# Fitting a minibinder to an aromatic patch on a polysaccharide deacetylase

The surface this binder covers lies mostly near the target's N-terminus, where a loop and a short helix display tryptophan, phenylalanine and leucine side chains, with positively charged residues nearby. The target is a polysaccharide deacetylase family protein from Bacteroidota.

Target sequence: MWYWVKTSRFVRWLFPHFVWKMPAGERLVYLTFDDGPIPGVTDWVLEQLEQFQAKATFFCIGENVNRHRTVYDKIRAQGHSIGNHTQTHANGWKTDSSEYIQEFEDCQAQLDTKTTLFRPPYGKIRRSQRKQLEKLGTRIIMWDVLSADFDTQISPENCLENVLNNIEDGSIVIFHDSLKAEKNLRYALPRTLEFLQQKGFKAVALTQTCS

Starting minibinder, 94 residues: GFDSDDDDEDVSTPNGRMIRVLKMMANATLRRMNALKKLLADLFDELDEVNANDDGDDDDRRRELKAQIALAKARLGALNARGYVLMRQIDALR

Folding the sequences together gives this model.
Amino acid sequence: MWYWVKTSRFVRWLFPHFVWKMPAGERLVYLTFDDGPIPGVTDWVLEQLEQFQAKATFFCIGENVNRHRTVYDKIRAQGHSIGNHTQTHANGWKTDSSEYIQEFEDCQAQLDTKTTLFRPPYGKIRRSQRKQLEKLGTRIIMWDVLSADFDTQISPENCLENVLNNIEDGSIVIFHDSLKAEKNLRYALPRTLEFLQQKGFKAVALTQTCS
Amino acid sequence: GFDSDDDDEDVSTPNGRMIRVLKMMANATLRRMNALKKLLADLFDELDEVNANDDGDDDDRRRELKAQIALAKARLGALNARGYVLMRQIDALR
Repeated sequence: MWYWVKTSRFVRWLFPHFVWKMPAGERLVYLTFDDGPIPGVTDWVLEQLEQFQAKATFFCIGENVNRHRTVYDKIRAQGHSIGNHTQTHANGWKTDSSEYIQEFEDCQAQLDTKTTLFRPPYGKIRRSQRKQLEKLGTRIIMWDVLSADFDTQISPENCLENVLNNIEDGSIVIFHDSLKAEKNLRYALPRTLEFLQQKGFKAVALTQTCS
Repeated sequence: GFDSDDDDEDVSTPNGRMIRVLKMMANATLRRMNALKKLLADLFDELDEVNANDDGDDDDRRRELKAQIALAKARLGALNARGYVLMRQIDALR
């Protein structure tokens, strides 16, 4: 599978309604995790973040929250931010807009936090869907750097290089706390956290109730 | 797909009309980039299948796939560079 590891400035410029990257100036990096919570995987991510005194943002699938409530509550208890990732990981390009908004609302009910953070599964959302979510006060969070940890065809070292070669002040970085990504994630995440510490970056969460 | 809201240009002015044209070109560039990303994904999937089969008779196909991948990557880079130029042209008119 081929993908762009670094989101191009042209694409970010074309879609100014989405949040691709946070403002530079404070040496902050925003680690984000999609598709959880998953027992064992998400638990381990939380242990890594705690060891490095880092905070992150978790874009959770509503079905996984329902099935793994204890792991979900642990994310919240440790002070990380929560984002909405639809109820069933819906593809916005293949889902009617009314059904997509229902996917969002079903996930919001599972999250029980009224977060304003949303990331479309696959990065795929229609203009009408975006506009409806924005009217609900929702921010659409995309990314600056893709680890590609889900790609079983790359080495764990290449996954790490995708992150370290492209991270900069204000970067939003996407990982996946999923079984498919676990091998690459277990290699890349601790080494990313160590790199941020050595370079004087601080890993922080996105503000989930931004006004 | 959907790229941007296009209702914020003042087409009563020459600059506003030019920005609208440049935005149409930028959207076309993005559509071509997305098509190449899909092509690359398909080419890599086929290369993975050829490599998994490893019977030696596929060396010519493997070389052809690698050549197509290299060409698609180069085209994608050129389109991204074109997009950057369009971005700068629009910003200069605002």

Every structure and every effect on binding described here is computed, not measured.

The binder meets the target with an N-terminal loop and two helices. At the start, helix 1 lies against target W2, F10, L14 and F15, helix 2 runs past target W2, W4, R9 and W13, and the loop reaches target R127. Each mutant is made from the running best and compared with it.

## Helix 2 and the target's short helix

Probably, F2M+N80Y leaves the binder holding the target less tightly, going by the prediction. In the starting design, binder F2 only grazes target F15, while binder N80, on helix 2, rests against target W4 and hydrogen-bonds to target S8. The mutant cannot be placed reliably. A tyrosine may be too large for the asparagine's niche, but either edit could be responsible, and neither is kept.

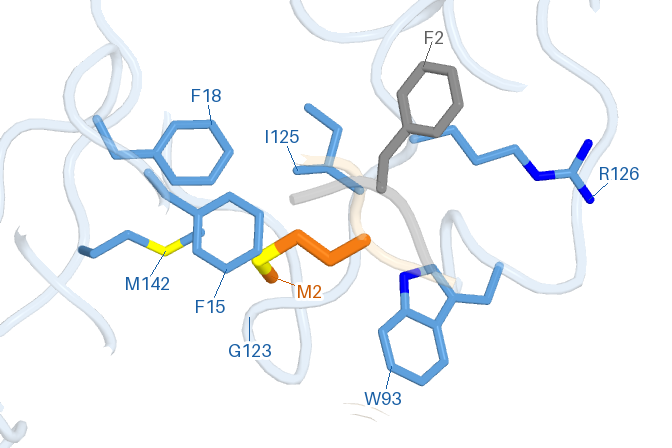
F2M, with the old side chain in gray, the new one in orange, and target residues including F15, F18 and W93 in blue. Each close-up shows one of several predicted models, with close polar atoms joined by dashes; the text follows the consensus of the predictions, so the two can differ.

Note that Y84I is expected to strengthen the complex. On helix 2, the tyrosine leans on target R9, whereas the isoleucine just brushes target F10. Binder R88 also ends up near target R9, a normally unfavorable pairing of like charges, so the contacts do not explain the gain. Y84I joins the running best.

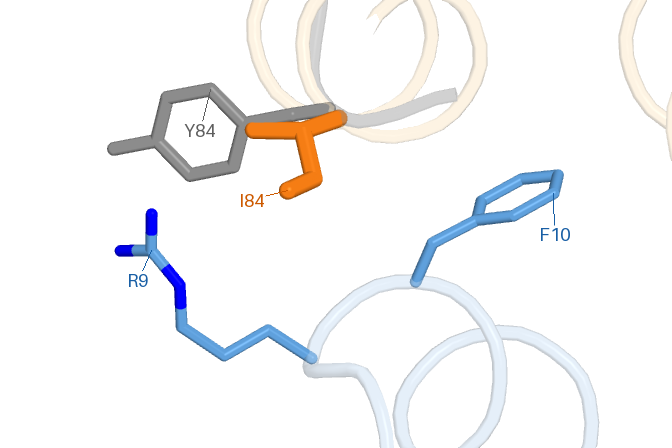
Y84I beside target R9 and F10.

With L76Y+M87R installed, the binder is predicted to prove far inferior. Both positions are on helix 2: L76 nestles against target W2 and W4, and M87 against target R9 and W13. No dependable pose emerges for the mutant. Extra bulk at the first site or a positive charge beside target R9 could each be the trouble, and both edits are dropped.

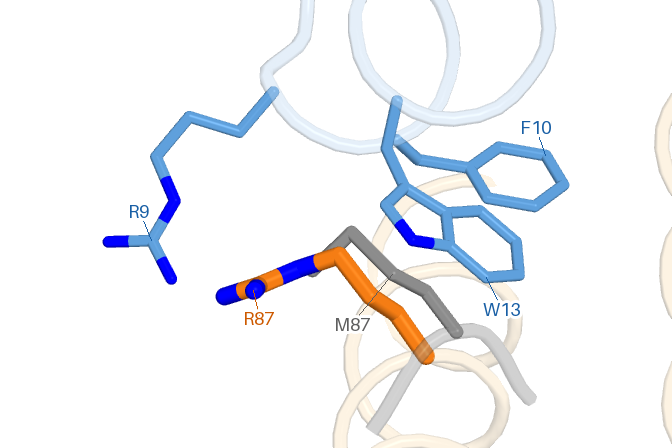
M87R with target R9, F10 and W13.

The bottom line on F2N+M87Q is much poorer predicted binding. In the running best, binder F2 lies on target W13 and L14, and binder M87 shares that tryptophan. The mutant has no trustworthy placement, plausibly because polar amides make poor cover for such an oily surface. The running best stands.

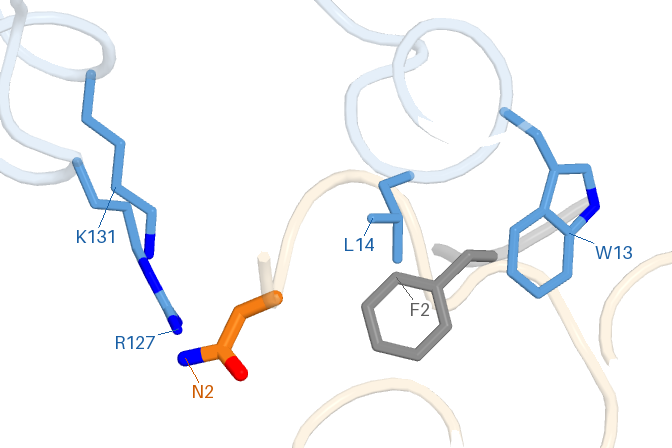
F2N, laid onto the earlier design's pose, with target W13, L14, R127 and K131.

## Helix 1 and the edges of the patch

Applied to the running best, G1A+F44L is about neutral for modelled binding. At the tip of the binder's loop, a glancing contact shifts from target W13 to F15. On helix 1, leucine meets target W2 as phenylalanine does, suggesting that a ring is optional there. Binder D3 also gains a salt bridge to target R127, but with no net benefit the edits are set aside.

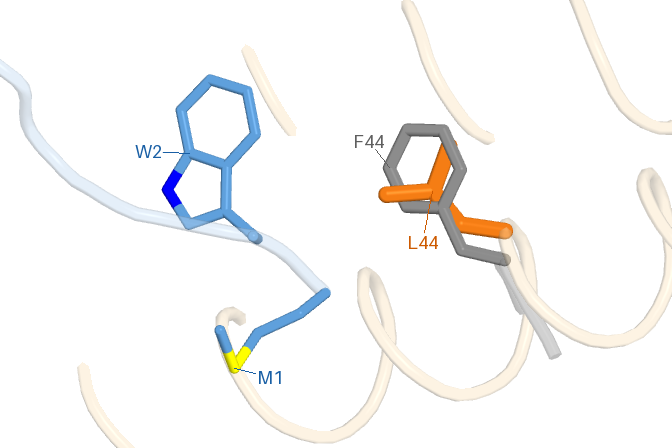
F44L next to target M1 and W2.

A41D probably tightens the binder's grip, as modelled. This helix 1 alanine has no lasting contact with the target, while the aspartate forms a salt bridge with target K124. Giving an idle position a complementary charge is the likely source of the gain, and A41D is carried forward.

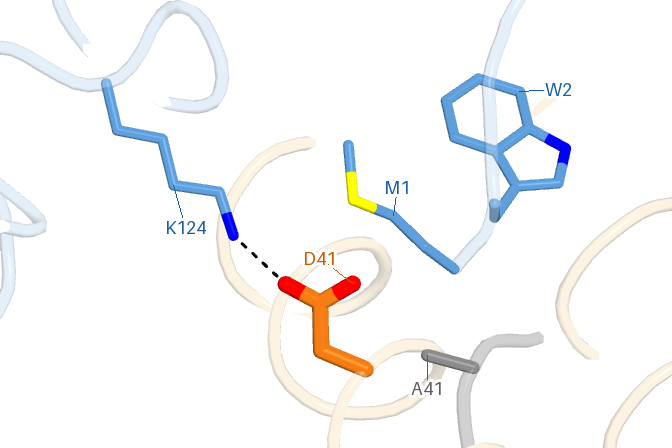
A41D with target M1, W2 and K124.

Note that F2L+A26E+K37D+I90L is expected to weaken the complex greatly. Beforehand, binder F2 touches target W13 and L14 and makes a backbone hydrogen bond with the former. Binder A26, K37 and I90 sit against target F10, W2 and W13, respectively. The mutant's pose is uncertain. Pressing a glutamate onto target F10 looks costly, though the edits cannot be separated, and all are discarded.

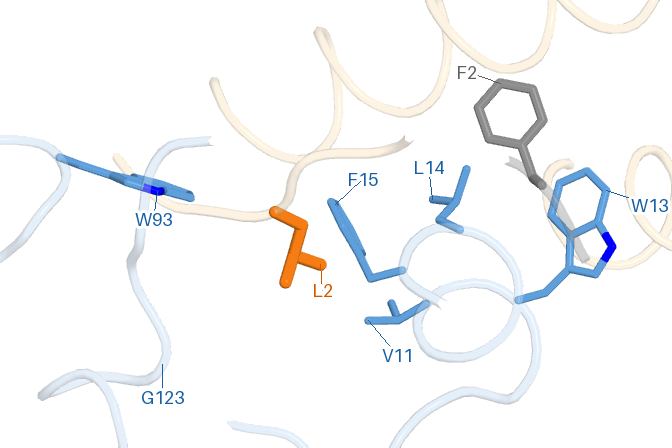
F2L, overlaid on the earlier design's pose, among target residues including W13, L14 and F15.

With D5S+G83V in place, the computed result is a far inferior binder. D5, in the binder's loop, forms a salt bridge with target R127, and G83, on helix 2, skims target F10. No reliable pose shows the new contacts, but serine cannot supply the charge and valine may not fit where glycine does. Neither edit stays.

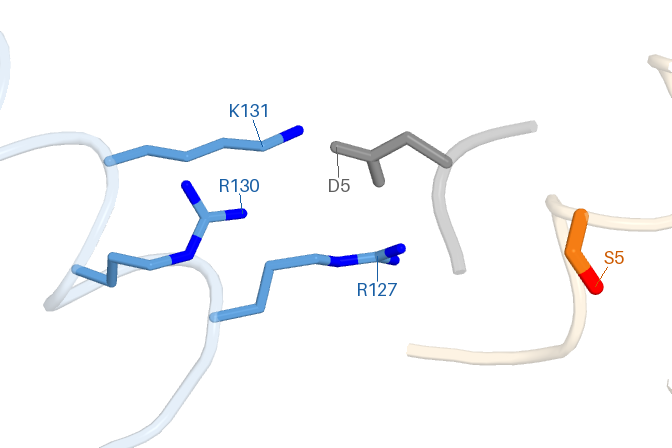
D5S, laid onto the earlier design's pose, with target R127, R130 and K131.

## The loop and the target's arginines

The bottom line on D3E+K37E is improved predicted binding. Binder D3 hardly reaches target H17, whereas the longer glutamate lies along target R126 and hydrogen-bonds to the backbone of target R127. On helix 1, E37 keeps the lysine's contact with target W2 and adds a hydrogen bond to target W4. Either new bond could account for the gain, and both edits enter the running best.

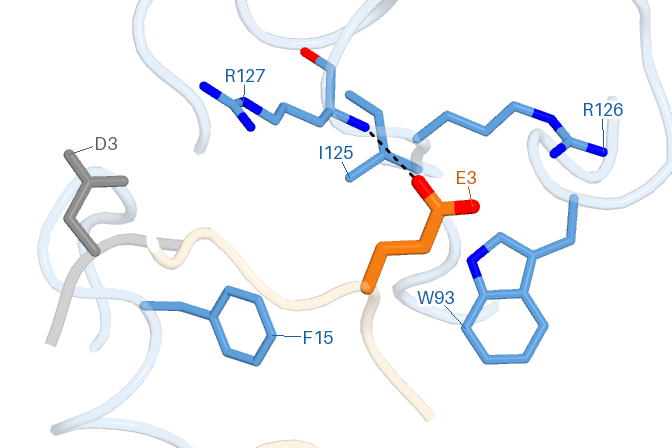
D3E, with the old binder laid onto the new pose, near target I125, R126 and R127.

Applied to the running best, E3D+M87Q is predicted to disfavor binding. The aspartate trades the glutamate's backbone hydrogen bond for salt bridges to target R127 and R130. The glutamine keeps target W13 but loses the methionine's contacts with target R9 and F10, although binder I84 now meets that arginine. The new contacts apparently fail to repay the losses, so binder E3 and M87 remain.

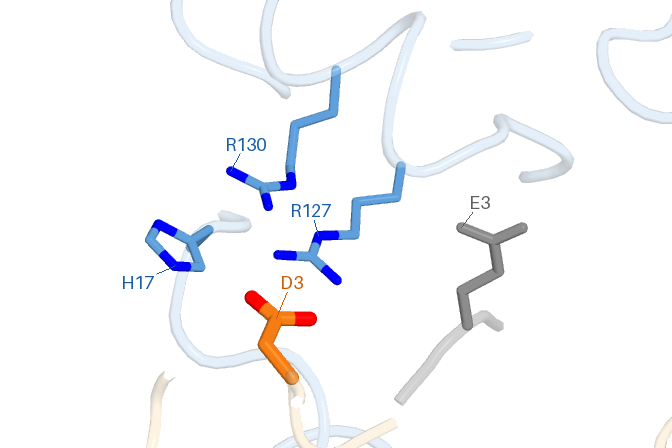
E3D, with the old binder laid onto the new pose, alongside target H17, R127 and R130.

## The target's F15 cluster and helix 1

Probably, F2Y leaves the modelled grip about as tight as before. Binder F2 now sits among target V11, F15, W20 and M142, and tyrosine keeps all of these but W20. The two rings seem to do much the same job, and the edit is not adopted.

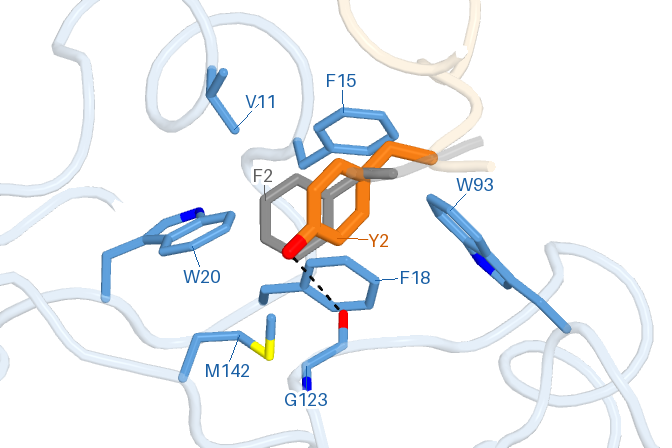
F2Y amid target residues including V11, F15, W20 and M142.

Note that D48H is expected to leave the strength of the complex essentially unchanged. The helix 1 aspartate has no steady partner in the running best, and histidine makes only slight contact with target Q153, while binder M87 slips off target F10. The running best keeps its aspartate.

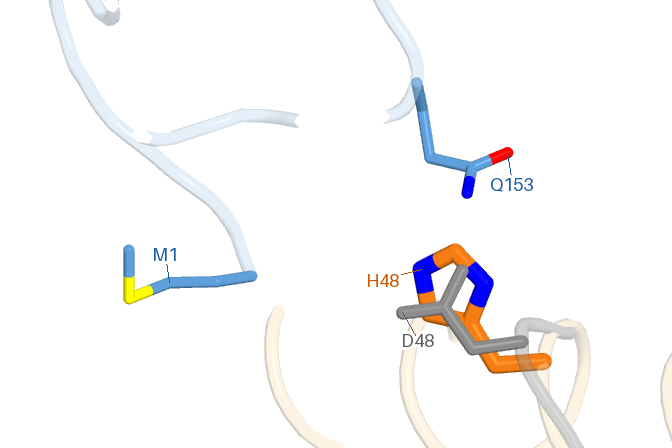
D48H near target M1 and Q153.

With L30Y+L71T installed, the binder is predicted to prove superior. On helix 1, tyrosine retains the leucine's contacts with target L14 and F15 and extends to target V11, though binder M87 again loses target F10. Position 71, on helix 2, has no persistent target contact with either side chain. Fuller coverage of the hydrophobic patch is a plausible reason, but neither edit is tested alone. Both are kept.

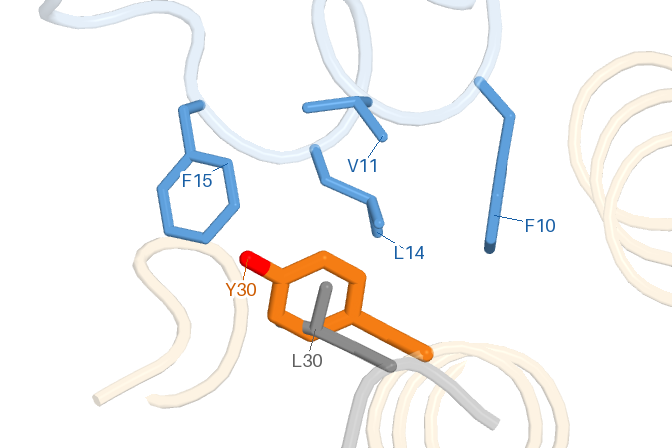
L30Y with target F10, V11, L14 and F15.

The bottom line on F2Y, tried on this new running best, is that predicted binding is about the same. Here the phenylalanine rests only on target F15, which the tyrosine merely grazes. The hydroxyl finds no partner on the target, and the edit is left out.

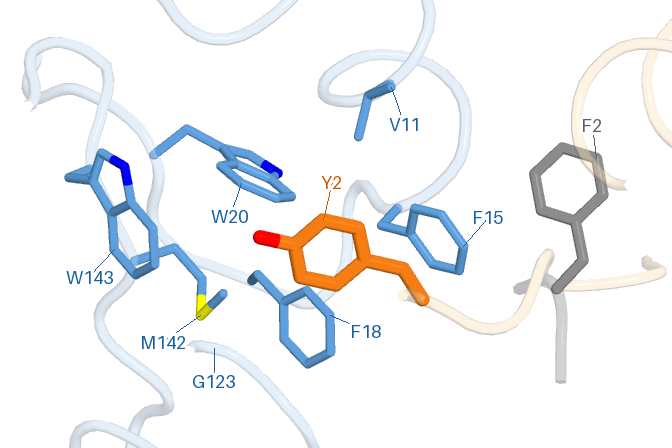
F2Y, with the old binder laid onto the new pose, near target F15, F18, W20 and M142.

Applied to the running best, F2Y+S4L+F44Y+D48H favors computed binding. Binder Y2 reaches beyond target F15 to F18, W93, G123 and M142, and hydrogen-bonds to the backbone of that glycine. Where binder S4 just brushes target L14, leucine covers target L14 and F15, and its backbone hydrogen-bonds to target R127. Binder Y44 keeps the contact with target W2, binder H48 settles more fully onto target Q153, and binder D91 picks up target W13.

F2Y and D48H each make little difference alone, so the leucine may help seat the loop where tyrosine can use its hydroxyl. No mutant isolates that effect, and all four edits go forward.

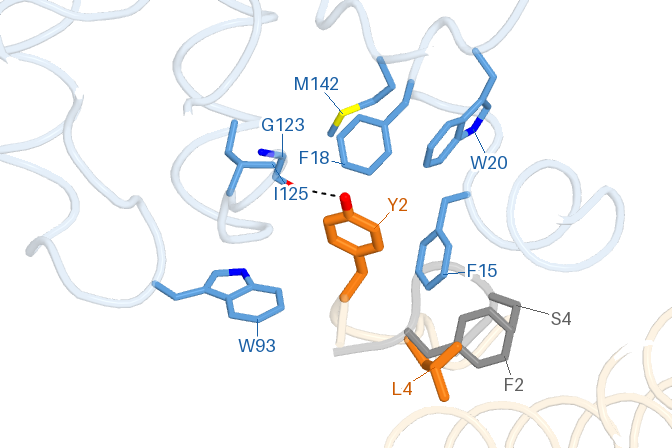
F2Y and S4L, with the old binder laid onto the new pose, among target F15, F18, W93, G123 and M142.

L4I probably leaves the binder holding on about as tightly, by prediction. Isoleucine preserves the contact with target F15 and the backbone hydrogen bond to target R127. It gives up target L14, and binder D91 leaves target W13, which suggests those contacts are dispensable here. Leucine stays.

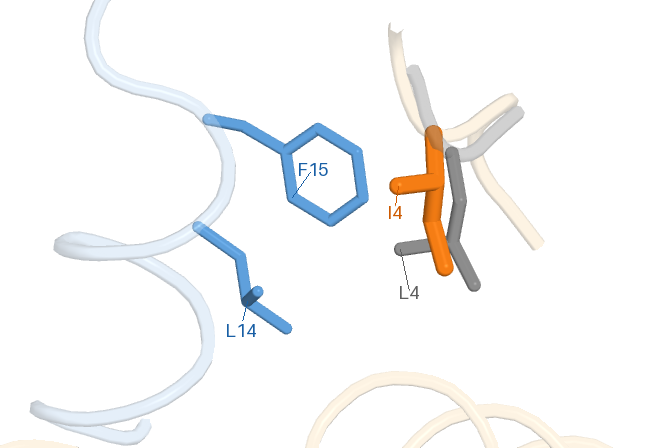
L4I beside target L14 and F15.

## The whole interface

The overall best design carries F2Y+D3E+S4L+L30Y+K37E+A41D+F44Y+D48H+L71T+Y84I. It is predicted to bind far better than the starting design, and its interface is modelled with confidence.

Final sequence: GYELDDDDEDVSTPNGRMIRVLKMMANATYRRMNALEKLLDDLYDELHEVNANDDGDDDDRRRELKAQIATAKARLGALNARGIVLMRQIDALR

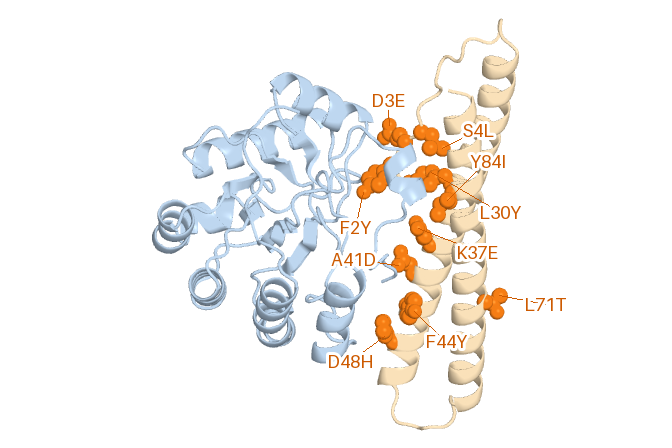
The final complex, with the target in pale blue, the binder in pale orange, and side chains that differ from the start as orange spheres.

The predictions favor largely hydrophobic cover for the target's aromatic residues. Binder A26, T29, Y30 and M33 surround target F10; binder L40, Y44 and L76 meet target W2; and binder M87 and I90 lie on target W13. In the binder's loop, the favored combination is tyrosine at position 2 with leucine or isoleucine at 4.

Polar side chains are favored where they have partners. Binder E3 and D5 pair with target R127, while binder E37 and N80 hydrogen-bond to target W4 and S8, respectively. Binder D41, first paired with target K124, bonds to the backbone of target W2 in the final model.

The predictions argue against polar or charged replacements for binder M87, an acid at 26, extra bulk at 76, 80 or 83, a non-aromatic residue at 2, and losing the acid at 5. Each of these warnings comes from combined edits, so none is established for that position alone.